# Substitutions in a nanobody against a Coriobacteriia minor capsid protein

## Target and starting design

The target was a minor capsid protein from Coriobacteriia; the chain used may be a single domain of it. The binder was a nanobody of 114 residues, numbered sequentially along the chain. All structures and binding effects described here are computational inferences, not observations.

Target sequence: MSQPKITVDLKAIEAAYSPAALRKRQAAFAQRVGFDMRKHVPEDEGTLRDSMDVASDYENGQIIWDTPYAKRVYNADNVRTVKNVNAAPQWGEVAKAEKVDSWRTMAGKLCGIDGAGSMTIGEAE

Starting nanobody: QVQLVESGGGLVQAEGSLRLSCLVSGDLFSIFAVGWYRQAPGKQREFVARIYFDGETEYADSVRGRFTISKDNSKKTLYLQMGSLQPEDTAVYYCRLKDENSYWGQGTQVTVSS

The site on the target was mostly helical. Lys24, Arg25, Arg32 and Arg38 gave it positive charge, while Ala28, Phe35, Met106 and Leu110 offered greasy surface. A nearby loop carried Ser56, Tyr58 and Glu59. In the starting model, the binder's CDR1 lay near Lys24, its CDR2 covered Arg32 and Phe35, and its CDR3 approached Glu59.

## Substitutions and predicted effects

### p.Ile31Leu + p.Ala33Leu + p.Glu100Lys

In the starting design, binder Ile31 (CDR1) touched target Lys24 and Leu110, and Ala33 (CDR1) had only marginal contact with Gln31. Glu100 (CDR3) sat against target Glu59, negative facing negative. This mutant was predicted to bind more tightly than the starting design and became the current lead. Leu31 now touched Lys24 and Arg25, Leu33 made fuller contact with Gln31, and Lys100 only grazed Glu59. Relief of the clash between like charges may have contributed, but the three substitutions were not separated.

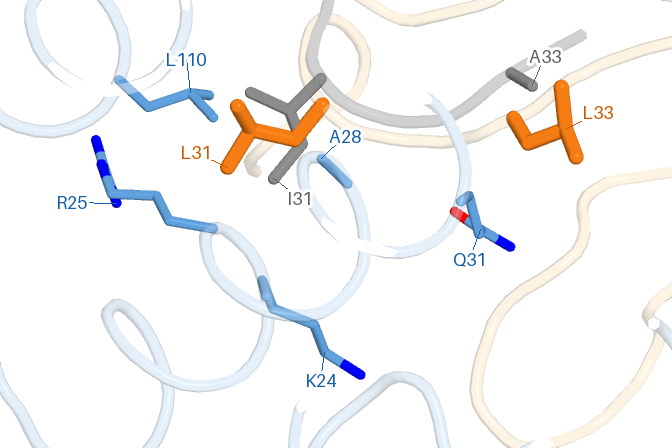
Close-up of p.Ile31Leu and p.Ala33Leu, with old side chains gray, new ones orange, and target Lys24, Arg25, Ala28, Gln31 and Leu110 blue. Throughout, dashed lines are the polar contacts of just the one model drawn; the text follows the consensus of the predictions, so the two can differ.

### p.Leu28Phe + p.Leu33Ile

Binder Leu28 (CDR1) rested on target Lys24, and Leu33 on Gln31. With both substitutions, modelled binding came out far weaker than for the current lead, which was kept. Phe28 reached Ala21 as well as Lys24, and Ile33 still met Gln31, but binder Tyr52 lost its contact with Gln31. That one loss hardly explains so large a drop.

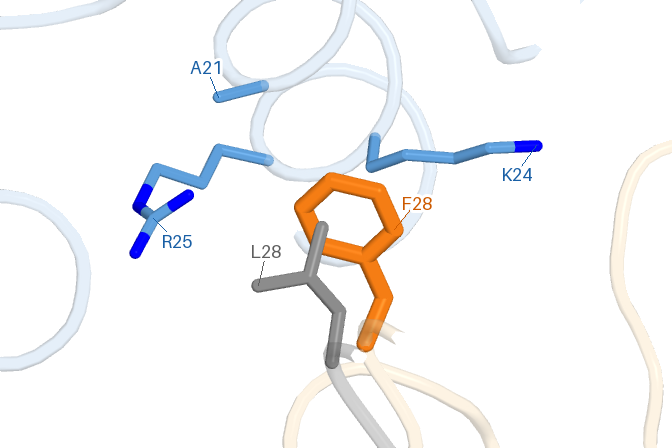
Close-up of p.Leu28Phe with target Ala21, Lys24 and Arg25.

### p.Arg50Asp + p.Phe53Tyr + p.Thr57Tyr

All three positions lie in CDR2. Arg50 sat near target Arg38, a like charge; Phe53 was buried against Ala28, Arg32, Met106 and Leu110; Thr57 only brushed Phe35. What happened to predicted binding was that it fell sharply, and the lead stayed in place. The model gave no dependable placement, so no new contacts can be read. One possible reason is that Tyr53 brought a polar hydroxyl to a largely greasy patch.

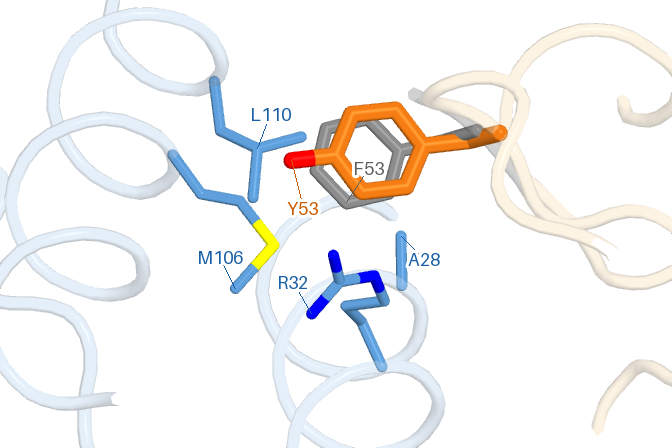
Close-up of p.Phe53Tyr with target Ala28, Arg32, Met106 and Leu110.

### p.Tyr52Phe + p.Phe53Gly + p.Glu56Arg

Binder Tyr52 (CDR2) covered target Gln31, Arg32 and Phe35 and hydrogen-bonded to Arg38. Phe53 filled the patch described above, and Glu56 (CDR2) touched Arg32 and Phe35, with a salt bridge to Arg32. The likely effect of this combination was that binding got much weaker, so the lead did not change. The interface could not be modelled with confidence. Glycine has no side chain to replace the Phe53 ring, which may account for part of the loss.

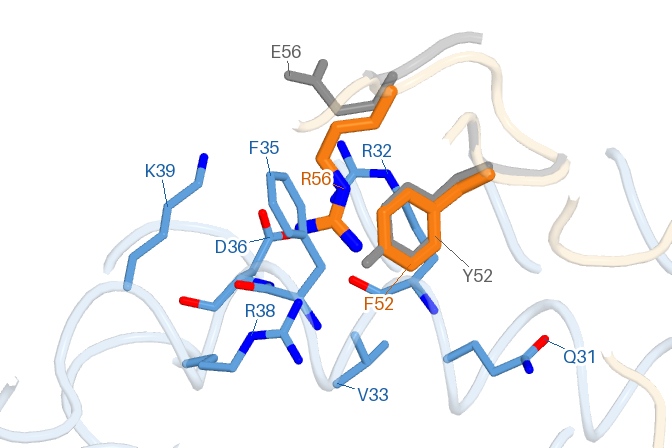
Close-up of p.Tyr52Phe and p.Glu56Arg, laid onto the earlier design's pose, with target Gln31, Arg32, Val33, Phe35, Asp36, Arg38 and Lys39.

### p.Leu31Phe + p.Phe32Ser + p.Asp54Thr

Binder Leu31 lay on target Lys24 and Arg25, and Phe32 (CDR1) on Lys24. Asp54 (CDR2) formed a salt bridge with Arg32. This mutant was predicted to bind far more loosely than the current lead, which was retained. No reliable complex emerged. Threonine is uncharged and could not have kept the salt bridge, a plausible cost among three simultaneous changes.

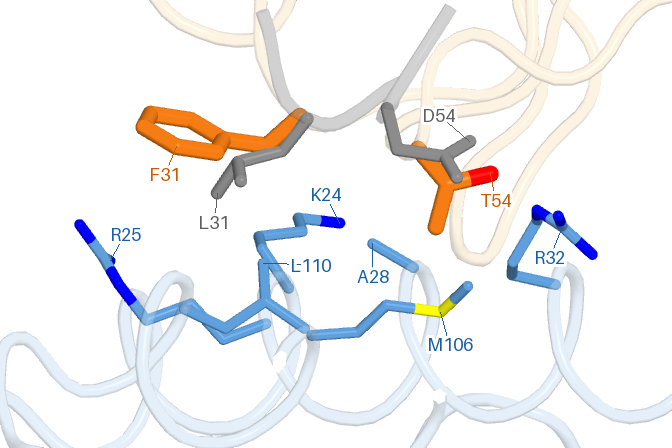
Close-up of p.Leu31Phe and p.Asp54Thr, laid onto the earlier design's pose, with target Lys24, Arg25, Ala28, Arg32, Met106 and Leu110.

### p.Tyr52Arg + p.Asp99Gly + p.Lys100Arg

Tyr52 held its place over target Gln31, Arg32 and Phe35. Binder Asp99 (CDR3) paired with Lys24 but also lay near Glu59, a like charge, and Lys100 grazed Glu59. With these substitutions, computed binding came out far weaker than for the current lead, which stood. The binding arrangement was left unresolved. Arg52 would have added positive charge beside target Arg32, a likely source of repulsion.

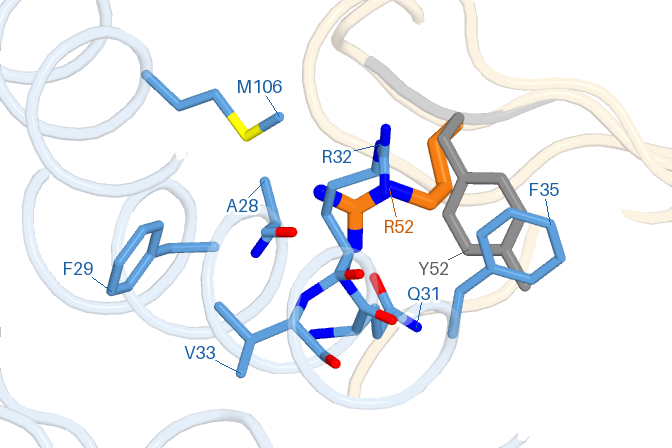
Close-up of p.Tyr52Arg, laid onto the earlier design's pose, with target Ala28, Phe29, Gln31, Arg32, Val33, Phe35 and Met106.

### p.Glu58Gln + p.Asn101Pro

Binder Glu58 (CDR2) touched target Phe35 and formed a salt bridge with Arg38, while Asn101 (CDR3) had no lasting contact. What happened to predicted binding was that it went up, and this mutant became the current lead. Gln58 kept Phe35 but gave up the salt bridge. Pro101 still made no steady contact, binder Lys98 gained target Tyr58, and Arg50 no longer crowded Arg38. Easing that repulsion may have outweighed the lost salt bridge, though the two substitutions were tested only together.

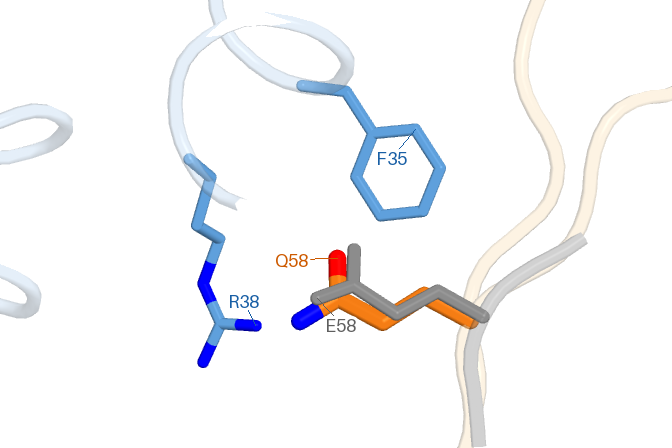
Close-up of p.Glu58Gln with target Phe35 and Arg38.

### p.Phe32Tyr + p.Leu33Pro + p.Asp54Glu

In the new lead, Phe32 touched target Lys24, Leu33 touched Gln31, and Asp54 was paired with Arg32. The likely effect of the three substitutions was that binding got much weaker, and the lead was unchanged. The whole pose shifted. Tyr32 moved to Ala27, Ala28 and Gln31, Pro33 touched Gln31 and Phe35, and Glu54 kept its salt bridge while reaching Met106. Binder Arg50 lost a salt bridge with Asp53, and Leu28 lost Lys24. Proline restricts the backbone and may have helped displace the loop.

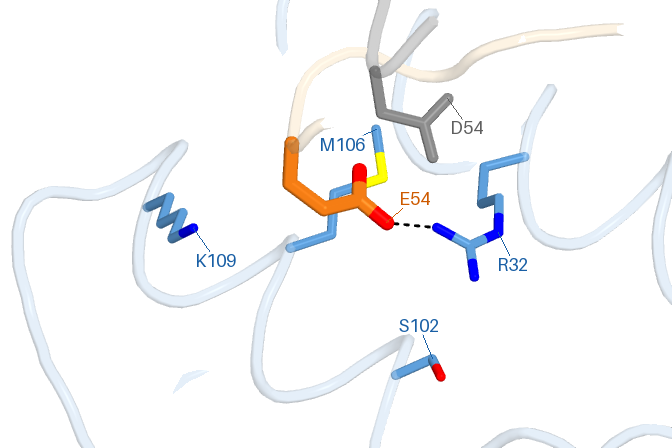
Close-up of p.Asp54Glu with target Arg32, Ser102, Met106 and Lys109.

### p.Thr57Ile + p.Gln58Ile

Binder Thr57 skimmed target Phe35, and Gln58 rested on it more fully. This mutant was predicted to bind more loosely than the current lead, which was kept. Ile57 still only skimmed Phe35, whereas Ile58 touched both Phe35 and Arg38. Binder Arg50 again came close to Arg38, and that renewed repulsion may explain the loss.

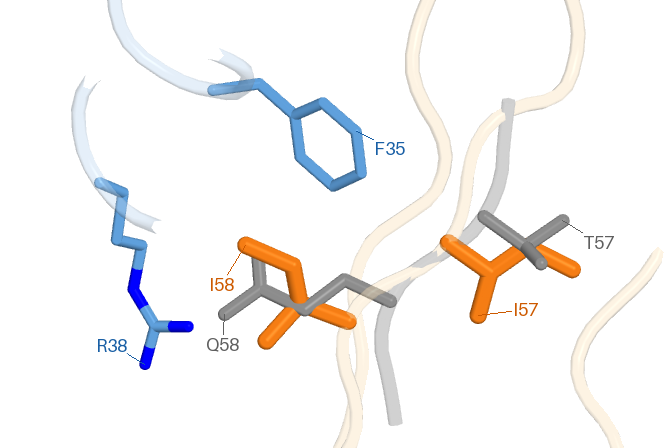
Close-up of p.Gln58Ile and p.Thr57Ile with target Phe35 and Arg38.

### p.Arg50Thr + p.Tyr52Met

Arg50 now formed a salt bridge with target Asp53, and Tyr52 covered Gln31, Arg32 and Phe35. With both replaced, modelled binding came out far weaker than for the current lead, which held. No trustworthy interface was obtained. Threonine carries no charge to pair with Asp53, a probable part of the cost.

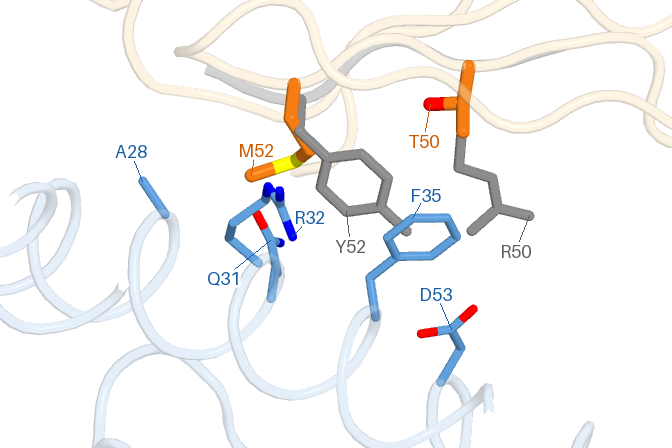
Close-up of p.Tyr52Met and p.Arg50Thr, laid onto the earlier design's pose, with target Ala28, Gln31, Arg32, Phe35 and Asp53.

### p.Leu33Ile + p.Tyr52Asn + p.Lys98Leu

Leu33 touched target Gln31, Tyr52 spanned Gln31, Arg32 and Phe35, and Lys98 lay on Tyr58. What happened to predicted binding was that it dropped steeply, leaving the lead as it was. The model did not settle on a credible pose. Asparagine is smaller than tyrosine and has no aromatic ring, so it probably covered less of this surface.

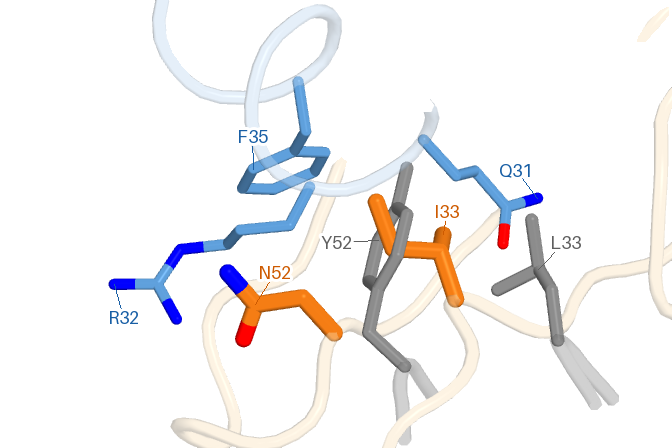
Close-up of p.Leu33Ile and p.Tyr52Asn with target Gln31, Arg32 and Phe35.

### p.Leu33Ser + p.Lys98Gly + p.Asp99Asn

Leu33 and Lys98 had the contacts just described; Asp99 paired with target Lys24 but sat near the like charge of Glu59. The likely effect of this combination was that binding got stronger, and the mutant became the current lead. Ser33 hydrogen-bonded to Gln31, Gly98 made no steady contact, and Asn99 lay on Tyr58. Binder Lys100 now hydrogen-bonded to the backbone of target Val54 and Ser56. Removing the negative charge near Glu59 may have helped, but no single substitution can be credited.

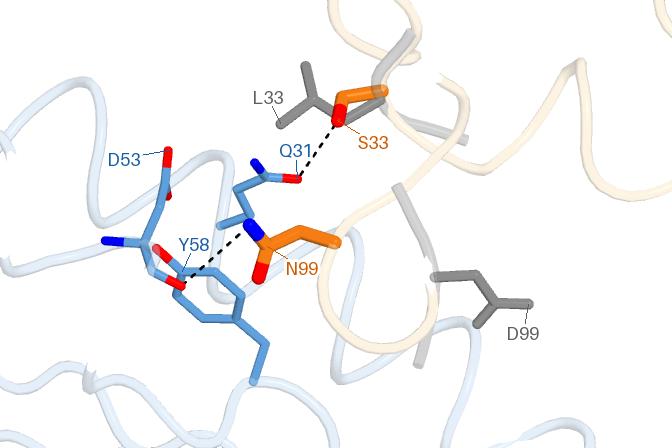
Close-up of p.Asp99Asn and p.Leu33Ser, with the old binder laid onto the new pose, and target Gln31, Asp53 and Tyr58.

### p.Tyr52Phe + p.Phe53Val + p.Glu56Arg

Tyr52 lay over target Gln31, Arg32 and Phe35; Phe53 over Ala28, Arg32, Met106 and Leu110; and Glu56 over Arg32 and Phe35. This mutant was predicted to bind far more loosely than the current lead, which was retained. Its contacts could not be assigned. Arg56 would have put a positive charge near Arg32, a plausible penalty.

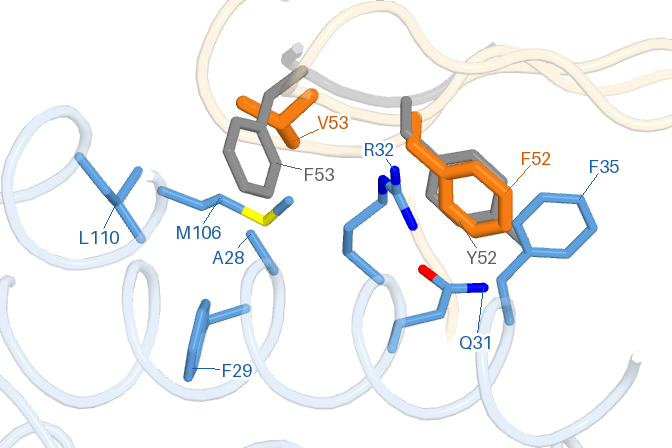
Close-up of p.Phe53Val and p.Tyr52Phe, laid onto the earlier design's pose, with target Ala28, Phe29, Gln31, Arg32, Phe35, Met106 and Leu110.

### p.Phe53Met + p.Pro101Arg

Phe53 occupied the same greasy patch, and Pro101 just grazed target Glu59. With these two substitutions, computed binding came out far weaker than for the current lead, which remained. The modelled complex was too uncertain to interpret. Methionine is greasy but not aromatic, so loss of the ring may have mattered.

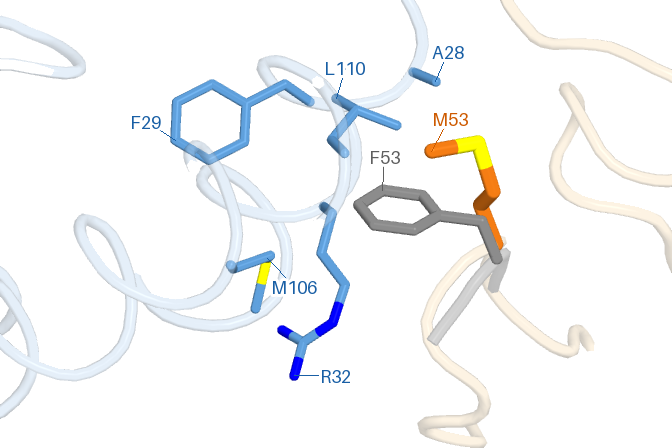
Close-up of p.Phe53Met, laid onto the earlier design's pose, with target Ala28, Phe29, Arg32, Met106 and Leu110.

### p.Leu31Tyr + p.Asp54Asn

Leu31 touched target Lys24, Arg25 and Ala28, and Asp54 kept its salt bridge with Arg32. What happened to predicted binding was that it fell a long way, and the lead was not replaced. No firm pose was found. Asparagine is close to aspartate in size but neutral, so the missing charge is a reasonable suspect.

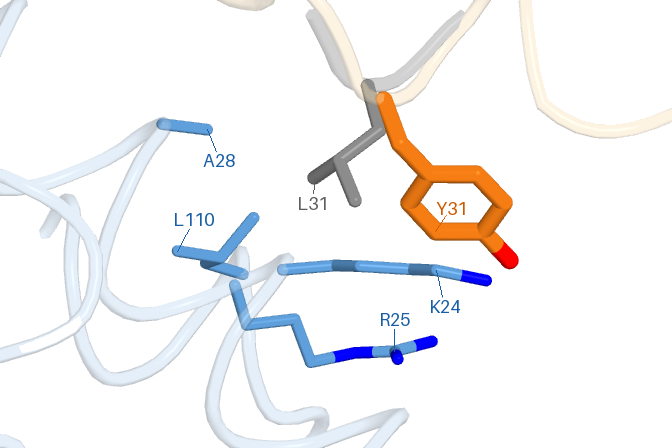
Close-up of p.Leu31Tyr, laid onto the earlier design's pose, with target Lys24, Arg25, Ala28 and Leu110.

### p.Phe53Tyr + p.Asn99Lys

Phe53 still covered target Ala28, Arg32, Met106 and Leu110, and Asn99 lay on Tyr58. The likely effect of the pair was that binding got much weaker, and the lead stood. The new contacts remained undefined. Lys99 may have brought positive charge towards Lys24, which the earlier Asp99 had paired with.

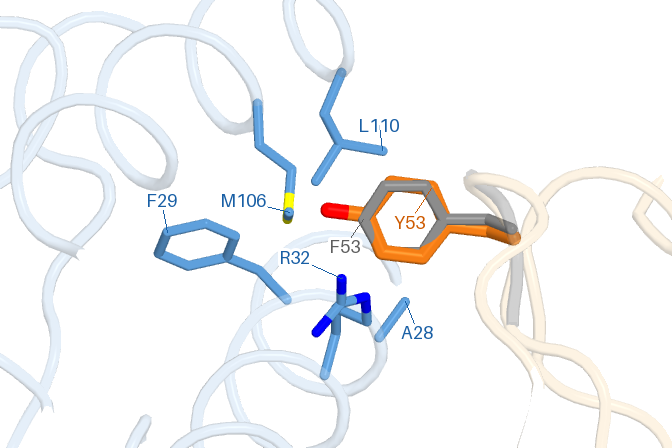
Close-up of p.Phe53Tyr, laid onto the earlier design's pose, with target Ala28, Phe29, Arg32, Met106 and Leu110.

## Best design

The best design was the p.Leu33Ser + p.Lys98Gly + p.Asp99Asn mutant, which also carried the substitutions of the two earlier leads. It was predicted to bind far more tightly than the starting nanobody, through a confidently modelled interface.

Best nanobody: QVQLVESGGGLVQAEGSLRLSCLVSGDLFSLFSVGWYRQAPGKQREFVARIYFDGETQYADSVRGRFTISKDNSKKTLYLQMGSLQPEDTAVYYCRLGNKPSYWGQGTQVTVSS

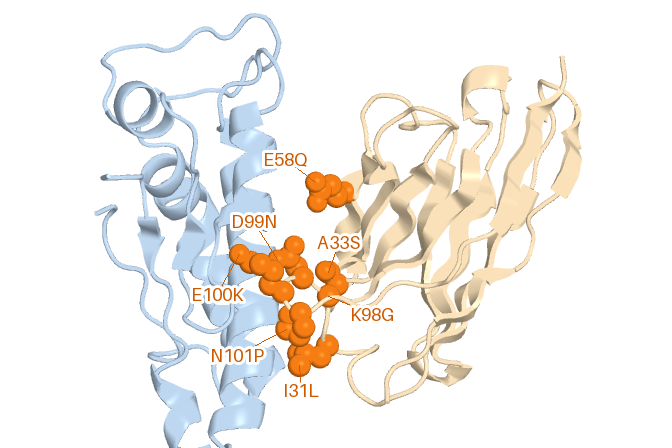
The whole final complex, with the target pale blue, the binder pale orange, and side chains that differ from the start shown as orange spheres.

## What this target wants from a binder

The predictions favored a CDR2-centred interface. Phe53 filled the patch formed by Ala28, Arg32, Met106 and Leu110, and every mutant replacing it, with tyrosine, glycine, valine or methionine, fared far worse. Tyr52 was equally intolerant in the combinations tried. Acidic side chains suited the area around Arg32: Asp54 and Glu56 should be kept, and arginine at 56 avoided. Even glutamate at 54 appeared only in a failing combination. Arg50 seemed best placed facing Asp53 and away from Arg38, and at 58 glutamine fared better than isoleucine.

In CDR1, Leu28, Leu31 and Phe32 supplied greasy contact around Lys24, while position 33 accepted leucine or a small polar serine. In CDR3, the predictions favored Lys100, which could reach the loop backbone, and neutral Asn99 beside Tyr58, with no acidic residue crowding Glu59. Because every mutant combined substitutions, these position-by-position lessons remain provisional.